The target is the DUF6455 domain-containing protein of Yoonia sediminilitoris: MKPMGEPRKHYWQVLKMANATGTPLQAAFEDGDLGSADFADLITKCQRCPQPEKCSVILDRVRKLPDTPDFCPNRETYARLRRQA

The starting antibody Fv, with its heavy (H:) and light (L:) chains each numbered sequentially, is: VH: DVQLQESGPSLVKPSQTLSLTCSVTGDSITSEDWSWIRKFPGNRLEYMGYVDYKGNAHYNPSLKSRISITRDTSKNQYYLDLNSVTTEDTATYYCANDDLDYWGQGTLVTVSA VL: DIVLTQSPATLSVTPGNSVSLSCRASQSAVMVLHWYQQKSHESPRLLIKYKSLLESGIPSRFSGSGSGTDFTLSINSVETEDFGMYFCQQENEDYVTFGGGTKLEIK

A model of the two together, with the target as the first chain:
């Protein structure tokens, strides 16, 4: 069962969060720093987010975040990708 | 395992409404989004739209004036209605889940006078 | 809208030889790119997700690659069961679109 919350495609939430946190997601995918299985995992983890409505509210209100919110299951992956850039 | 099966008429006259049913077994239709896709003669595939897990429909803009996708959670079925059909709507119609990894077998609908 | 252009439209191959099927997107930044096989009288079957992730149960002779606007499905040592149609598919926020397909047939 999908988590309760906004009925949105979760890859868009992944892209919006990456953009808001300055995470170079597309470049990492093109360069091989993020493989296809890793990208699929980001989407799967986002589908199981404990706070999907809070995530949507944050991303609707701000264009940039200083860091990924603590509740985001992808926080560590986004931080790693920023360090590698 | 999730299984999908299309049902409905194989022949529809121009200007009528094409109506199809997708029966889903192996999972509840409230657990994900459910799609309709069609394949035209000549092998072109067109994504038609979906009904989301809350029951809201989303349509390909090229079809938005003619298409309706609905569901009945008590029967575990969802439906396609395509209004005002022409011979150009002749196609094999598929139902599928949201990831497009489970498909029905398809049903050929011919639009002919 | 993103248009996916597949080439060639038809590809004839002798079993045992290897082939590559092309899918080109009208815009860069495609991250959701999938490949499907459809044999005669069957439904489409998902082969590859997200450019190169092979689906469970799909033989390892299939692989996907590509970047930017150019994507490739490769089949090493084509077997007789591989003949049929192949489609690429993309998804953005608003639309799912499919390529026009490549028919793989026996030479």
């Amino acid at each position: 069962m999908k988590p309760m919350g906004e009925p949105r495609k979760h890859y868009w939430q992944v892209l919006k969060m990456a953009n808001a946190t300055g995470t170079p997601l597309q470049a990492a995918f093109e360069d091989g720093d993020l493989g296809s299985a890793d990208f699929a995992d980001l989407i799967t983890k986002c589908q199981r987010c404990p706070q999907p409505e809070k995530c949507s509210v944050i991303l609707d209100r701000v264009r940039k975040l200083p860091d990924t919110p603590d509740f985001c299951p992808n926080r560590e992956t986004y931080a790693r990708l920023r360090r590698q850039a | 395992d999730v299984q999908l099966q299309e049902s409905g008429p194989s022949l529809v006259k121009p200007s009528q409404t094409l109506s199809l049913t997708c029966s889903v077994t192996g999972d509840s239709i409230t657990s994900e989004d459910w799609s309709w896709i069609r394949k035209f003669p000549g092998n072109r595939l067109e994504y038609m739209g979906y009904v989301d897990y809350k029951g809201n429909a989303h349509y390909n803009p090229s079809l938005k004036s003619r298409i309706s996708i609905t569901r009945d959670t008590s029967k575990n079925q969802y439906y396609l209605d395509l209004n005002s059909v022409t011979t150009e709507d002749t196609a094999t119609y598929y139902c599928a889940n949201d990831d497009l990894d489970y498909w029905g077998q398809g049903t050929l609908v011919t639009v002919s006078a | 809208d993103i248009v996916l252009t597949q080439s060639p439209a038809t590809l004839s191959v002798t079993p045992g030889n290897s082939v590559s099927l092309s899918c080109r997107a009208s815009q860069s930044a495609v991250m959701v790119l999938h490949w499907y096989q459809q044999k005669s009288h069957e439904s489409p079957r998902l082969l590859i997700k997200y450019k190169s992730l092979l689906e469970s149960g799909i033989p390892s002779r299939f692989s996907g690659s590509g970047s930017g606007t150019d994507f490739t499905l490769s089949i090493n040592s084509v077997e007789t069961e591989d003949f049929g149609m192949y489609f690429c598919q993309q998804e953005n926020e608003d639309y799912v679109t499919f390529g026009g397909g490549t028919k793989l047939e026996i030479k």

All structures here are computed models, and all binding outcomes are predictions, not measurements.

Problem: What happens to binding if we go with H:D98R and L:Y50F?

Solution: Predicted binding gets much weaker, with no reliable pose. H:D98R reverses a charge that pairs with target K2, while L:Y50F removes the hydroxyl from a ring lying against target F39, A40 and I43. Either could be responsible. The starting Fv remains the working design.

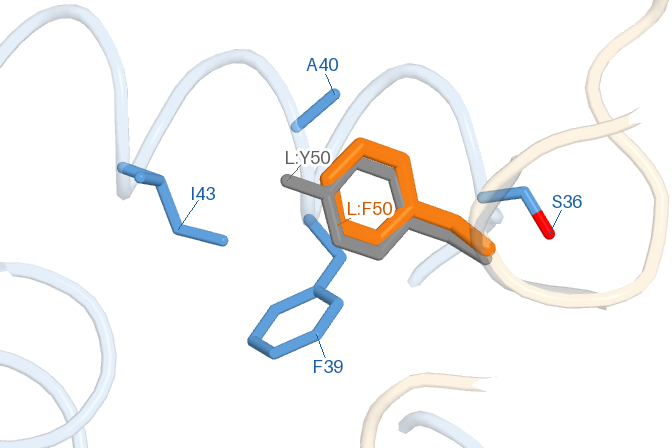
L:Y50F is overlaid on the earlier pose, old side chain gray and new orange, with target S36, F39, A40 and I43 in blue. The close-ups each come from a single predicted structure, whose polar contacts are dashed; the text goes by what most predictions agree on, which may be fewer bonds.

Problem: True or false: H:D98W with L:E93Q would boost predicted affinity.

Solution: False; predicted affinity drops sharply, and the binder's placement becomes uncertain. Tryptophan cannot form the salt bridge from H:D98 to target K2, and glutamine removes a charge beside target W12.

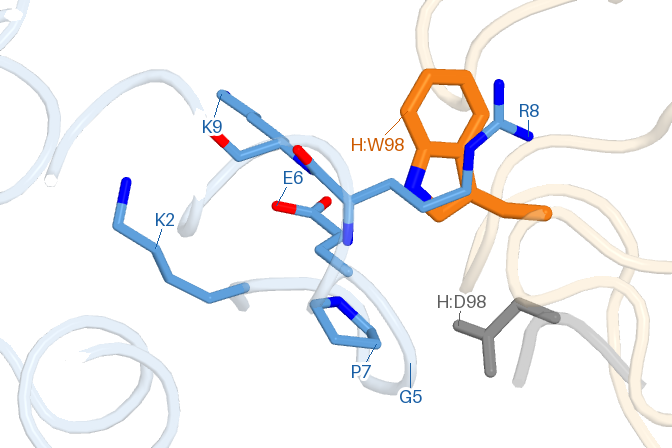
H:D98W appears with target K2 and G5 through K9.

Problem: Is L:M31W with L:Y50L an upgrade?

Solution: No, a large predicted downgrade, without a dependable pose. L:M31 nestles among target L15, L25, Q26, F29 and F39, where rigid tryptophan may not fit. Leucine may also cover target F39, A40 and I43 less well than tyrosine.

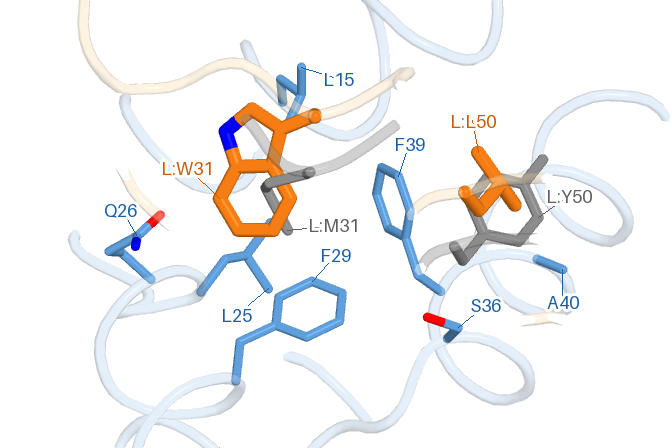
L:M31W and L:Y50L appear with target L15, F29, F39 and A40.

Problem: What happens to binding with L:M31Y and L:E93F?

Solution: Modelled binding weakens greatly, and no clear pose emerges. Another aromatic replaces the flexible methionine, again suggesting a poor fit, although the new phenylalanine, at a position facing target W12, could contribute.

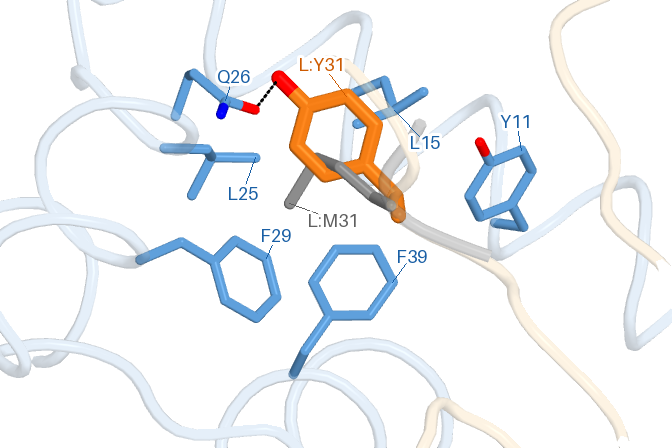
L:M31Y is shown with target L15, L25, F29 and F39.

Problem: True or false: H:Y53V with L:L53T would raise predicted affinity.

Solution: False; predicted affinity falls steeply, leaving the pose unresolved. H:Y53 only grazes target M4, G5 and E6, whereas L:L53 rests on target A37. Smaller, more polar threonine may spoil that hydrophobic contact, but neither replacement is tested alone.

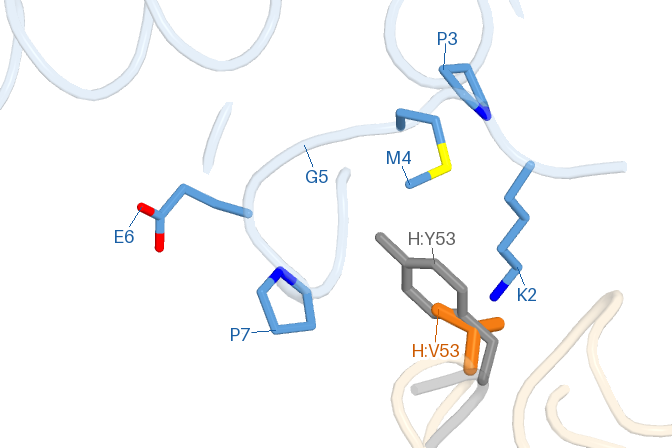
H:Y53V is overlaid on the earlier pose near target M4, G5 and E6.

Problem: Is H:Y53S with L:K51R an upgrade?

Solution: No, more of a predicted sidegrade, so neither is kept. Arginine preserves lysine's contact with target F29 and its salt bridge to E30, while serine makes no lasting contact. The pose shifts, bringing H:Y47 and H:P61 against target M4.

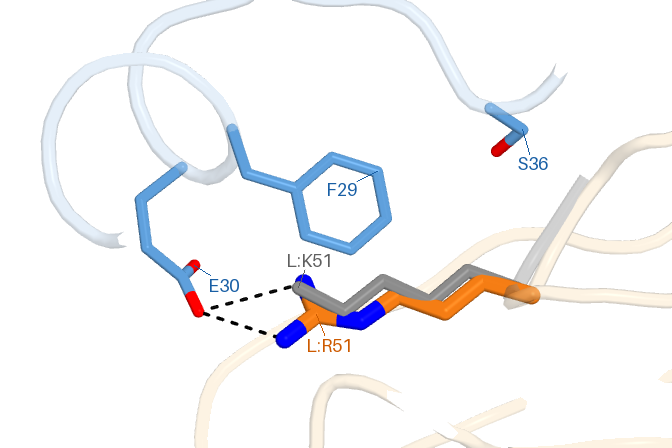
L:K51R is shown with target F29, E30 and S36.

Problem: What happens to binding if we choose L:M31R and L:N92Y?

Solution: It is predicted to get far weaker, with no trustworthy pose. Arginine would bring a charge into methionine's largely hydrophobic site, which is probably costly. Tyrosine might also disturb the backbone hydrogen bond between L:N92 and target Y11.

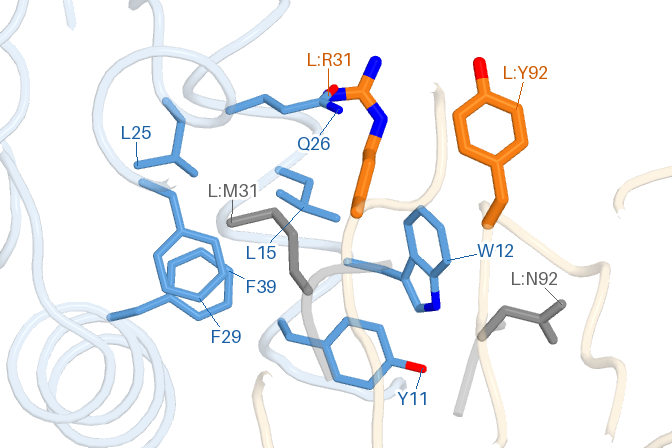
L:M31R and L:N92Y appear with target Y11, W12, L15 and F29.

Problem: True or false: H:D33N with L:S52F would strengthen predicted binding.

Solution: False; computed affinity plunges, and the pose is uncertain. H:D33 has no stable contact here, but L:S52 hydrogen-bonds to target S36. Bulky phenylalanine, which lacks serine's hydroxyl, is the likelier cause.

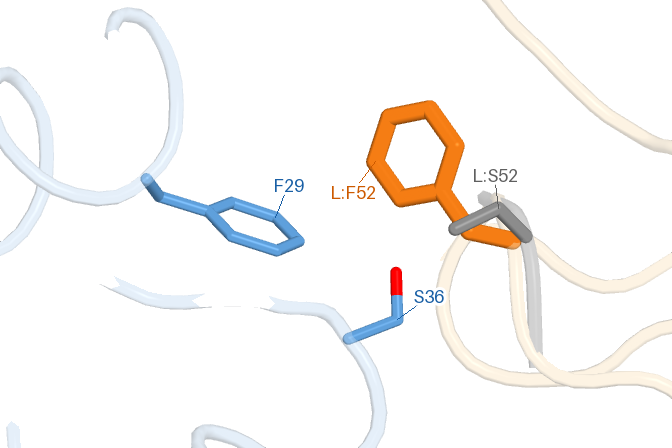
L:S52F is overlaid on the earlier pose beside target F29 and S36.

Problem: Is H:Y53P with L:K51Y an upgrade?

Solution: No, a major predicted downgrade, with no convincing pose. Tyrosine cannot reproduce the salt bridge from L:K51 to target E30, and its ring may crowd F29. Proline could separately distort the CDR-H2 loop.

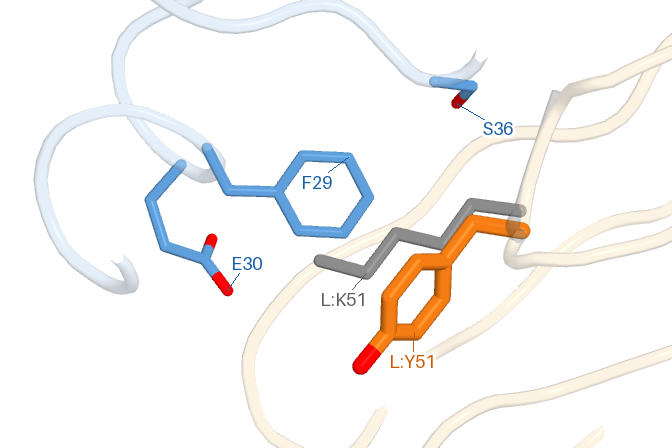
L:K51Y is overlaid on the earlier pose with target F29, E30 and S36.

Problem: What happens to binding with H:S31W and L:E93I?

Solution: Nothing really; predicted binding is roughly unchanged, and the working design stays. Although the pose shifts, isoleucine leans on target W12 as glutamate does, suggesting that this contact needs no charge. Neither residue at H:31 engages the target consistently.

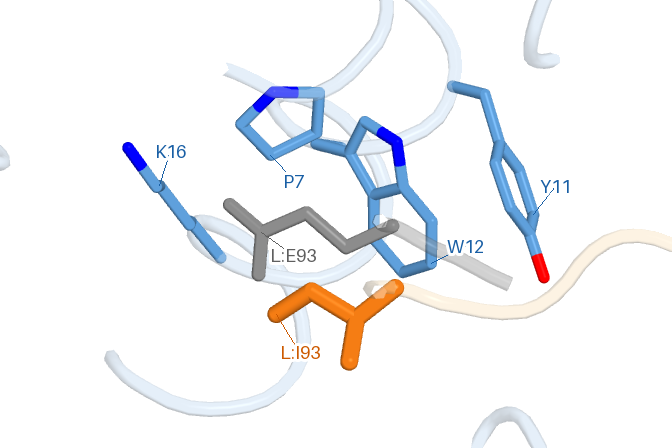
L:E93I is shown with target Y11, W12 and K16.

Problem: True or false: H:H58Y with L:K51V would boost predicted affinity.

Solution: False; predicted affinity stays about level, and neither is kept. H:58 still has no stable contact. Valine retains the contact with target F29 but gives up the E30 salt bridge, which therefore looks dispensable. As the pose shifts, L:M31 leaves target Q26 and L:G68 loses its hydrogen bond to E30. New packing may compensate: L:V30, L:V32 and L:S67 meet target L15, F39 and E30, respectively.

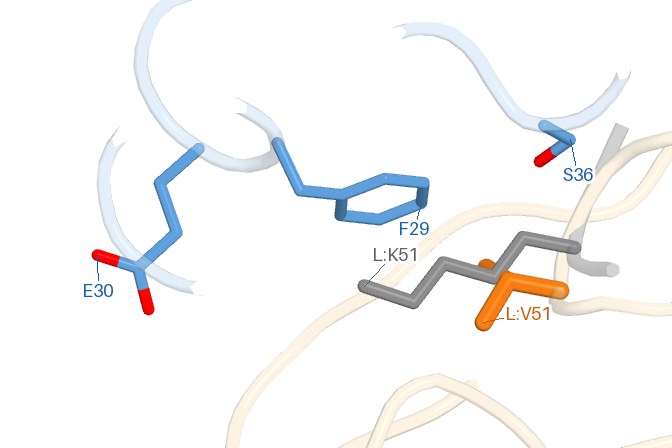
L:K51V appears with target F29, E30 and S36.

Problem: Is L:Y50R with L:L53R an upgrade?

Solution: No, a steep predicted downgrade, and the binder cannot be placed reliably. The original residues cover target A37, F39, A40 and I43, a nonpolar surface that probably suits charged arginines poorly.

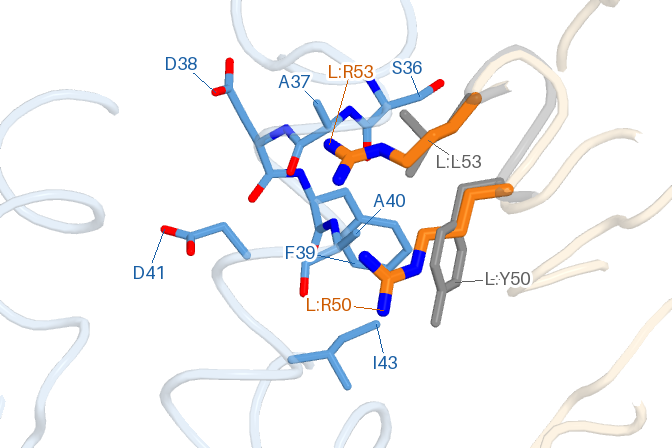
L:Y50R and L:L53R are overlaid on the earlier pose with target A37, F39, A40 and I43.

Problem: What happens to binding if we go with L:V32A and L:K51R?

Solution: Predicted binding improves, and both replacements enter the working design. Alanine still touches target Y11 and adds a backbone hydrogen bond to it, while arginine keeps the F29 and E30 contacts. In the shifted pose, H:D33 meets target E6, L:N92 makes a backbone hydrogen bond to W12, and L:E93 forms a salt bridge with K16. Since the earlier step containing L:K51R brings no gain, the smaller alanine plausibly lets the binder settle closer.

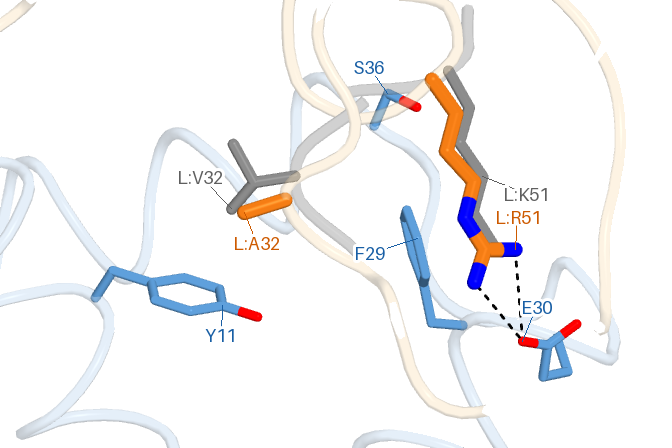
L:V32A and L:K51R appear with target Y11, F29, E30 and S36.

Problem: True or false: adding H:Y53S and L:E91M would raise predicted affinity.

Solution: True, predicted affinity rises greatly, and both are carried forward. Methionine keeps glutamate's packing against target R8 and Y11 while surrendering a salt bridge to R8. A nonpolar chain may fit better there, avoiding the cost of burying a charge. H:53 has no lasting contact before or after, though it could act indirectly. Elsewhere, H:D33 gains a salt bridge to target K9 and L:E93 a backbone hydrogen bond to R8, while H:D99 approaches the like-charged E6.

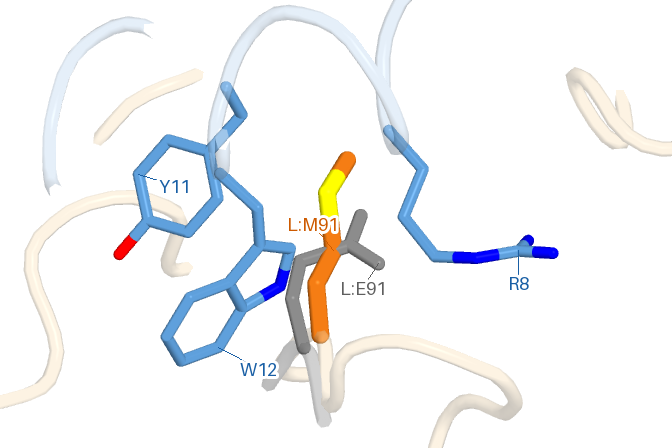
L:E91M is shown with target R8, Y11 and W12.

Problem: Is H:D52Y with L:Y95E an upgrade?

Solution: No, a large predicted downgrade. H:52 trades a glancing contact with target K9 for one with E6, and L:95 stops brushing R8. The damage may be indirect: H:D33 loses its salt bridge to target K9 and its backbone hydrogen bond to E6, although L:Y50 gains contact with Y11.

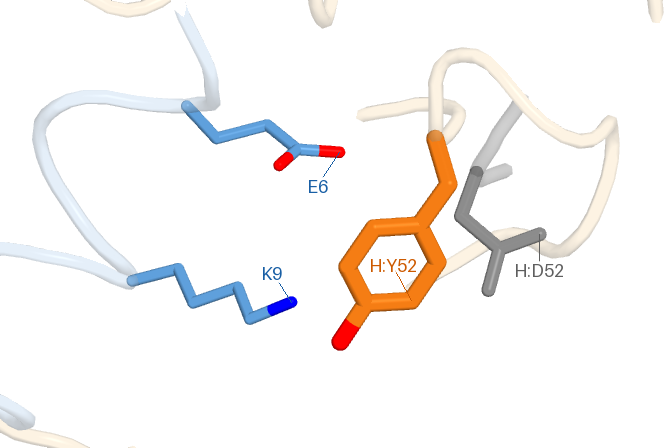
H:D52Y appears with target E6 and K9.

Problem: What happens to binding with H:E32K and H:D98W?

Solution: Predicted binding gets weaker, so neither is kept. Lysine removes a like-charge pairing with target E6 but hardly reaches that residue. Tryptophan swaps the salt bridge of H:D98, now with target R8, for packing. H:Y50 also loses target K9, while L:Y50 gains Y11. The losses seem to outweigh any relief from repulsion.

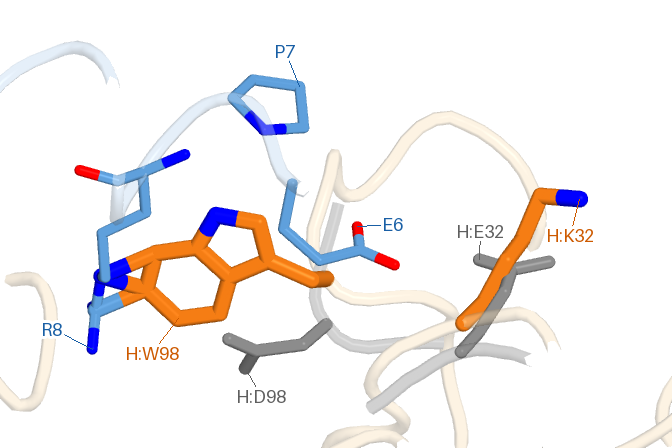
H:E32K and H:D98W appear with target E6, P7 and R8.

The best design carries H:Y53S, L:V32A, L:K51R and L:E91M, and is predicted to bind far better than the start: VH: DVQLQESGPSLVKPSQTLSLTCSVTGDSITSEDWSWIRKFPGNRLEYMGYVDSKGNAHYNPSLKSRISITRDTSKNQYYLDLNSVTTEDTATYYCANDDLDYWGQGTLVTVSA VL: DIVLTQSPATLSVTPGNSVSLSCRASQSAVMALHWYQQKSHESPRLLIKYRSLLESGIPSRFSGSGSGTDFTLSINSVETEDFGMYFCQQMNEDYVTFGGGTKLEIK

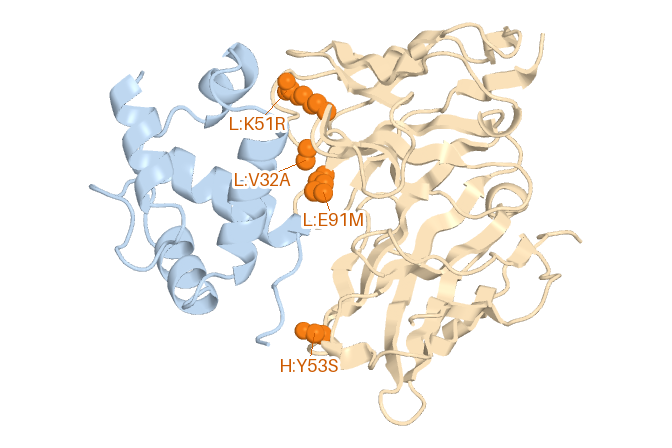
The whole final complex shows the target in pale blue and the binder in pale orange, with side chains that differ from the start as orange spheres.

The predictions favor a light chain that covers the target's hydrophobic helical surface: flexible L:M31 against L15, F29 and F39, aromatic L:Y50 against F39, A40 and I43, and nonpolar L:L53 against A37, with small, polar L:S52 hydrogen-bonding to S36. Near target Y11, they favor a small residue at L:32 and methionine at L:91. L:51 accepts lysine, arginine or valine against target F29, and L:93 tolerates isoleucine in the starting design, though its glutamate later pairs with target K16.

On the heavy chain, they favor acidic H:D33 and H:D98 opposite target K9 and R8. They disfavor aromatics or arginine at L:31, bulk at L:52, arginines over the nonpolar patch, and losing the acid at H:98. Because every step pairs two replacements, these single-position preferences remain inferences.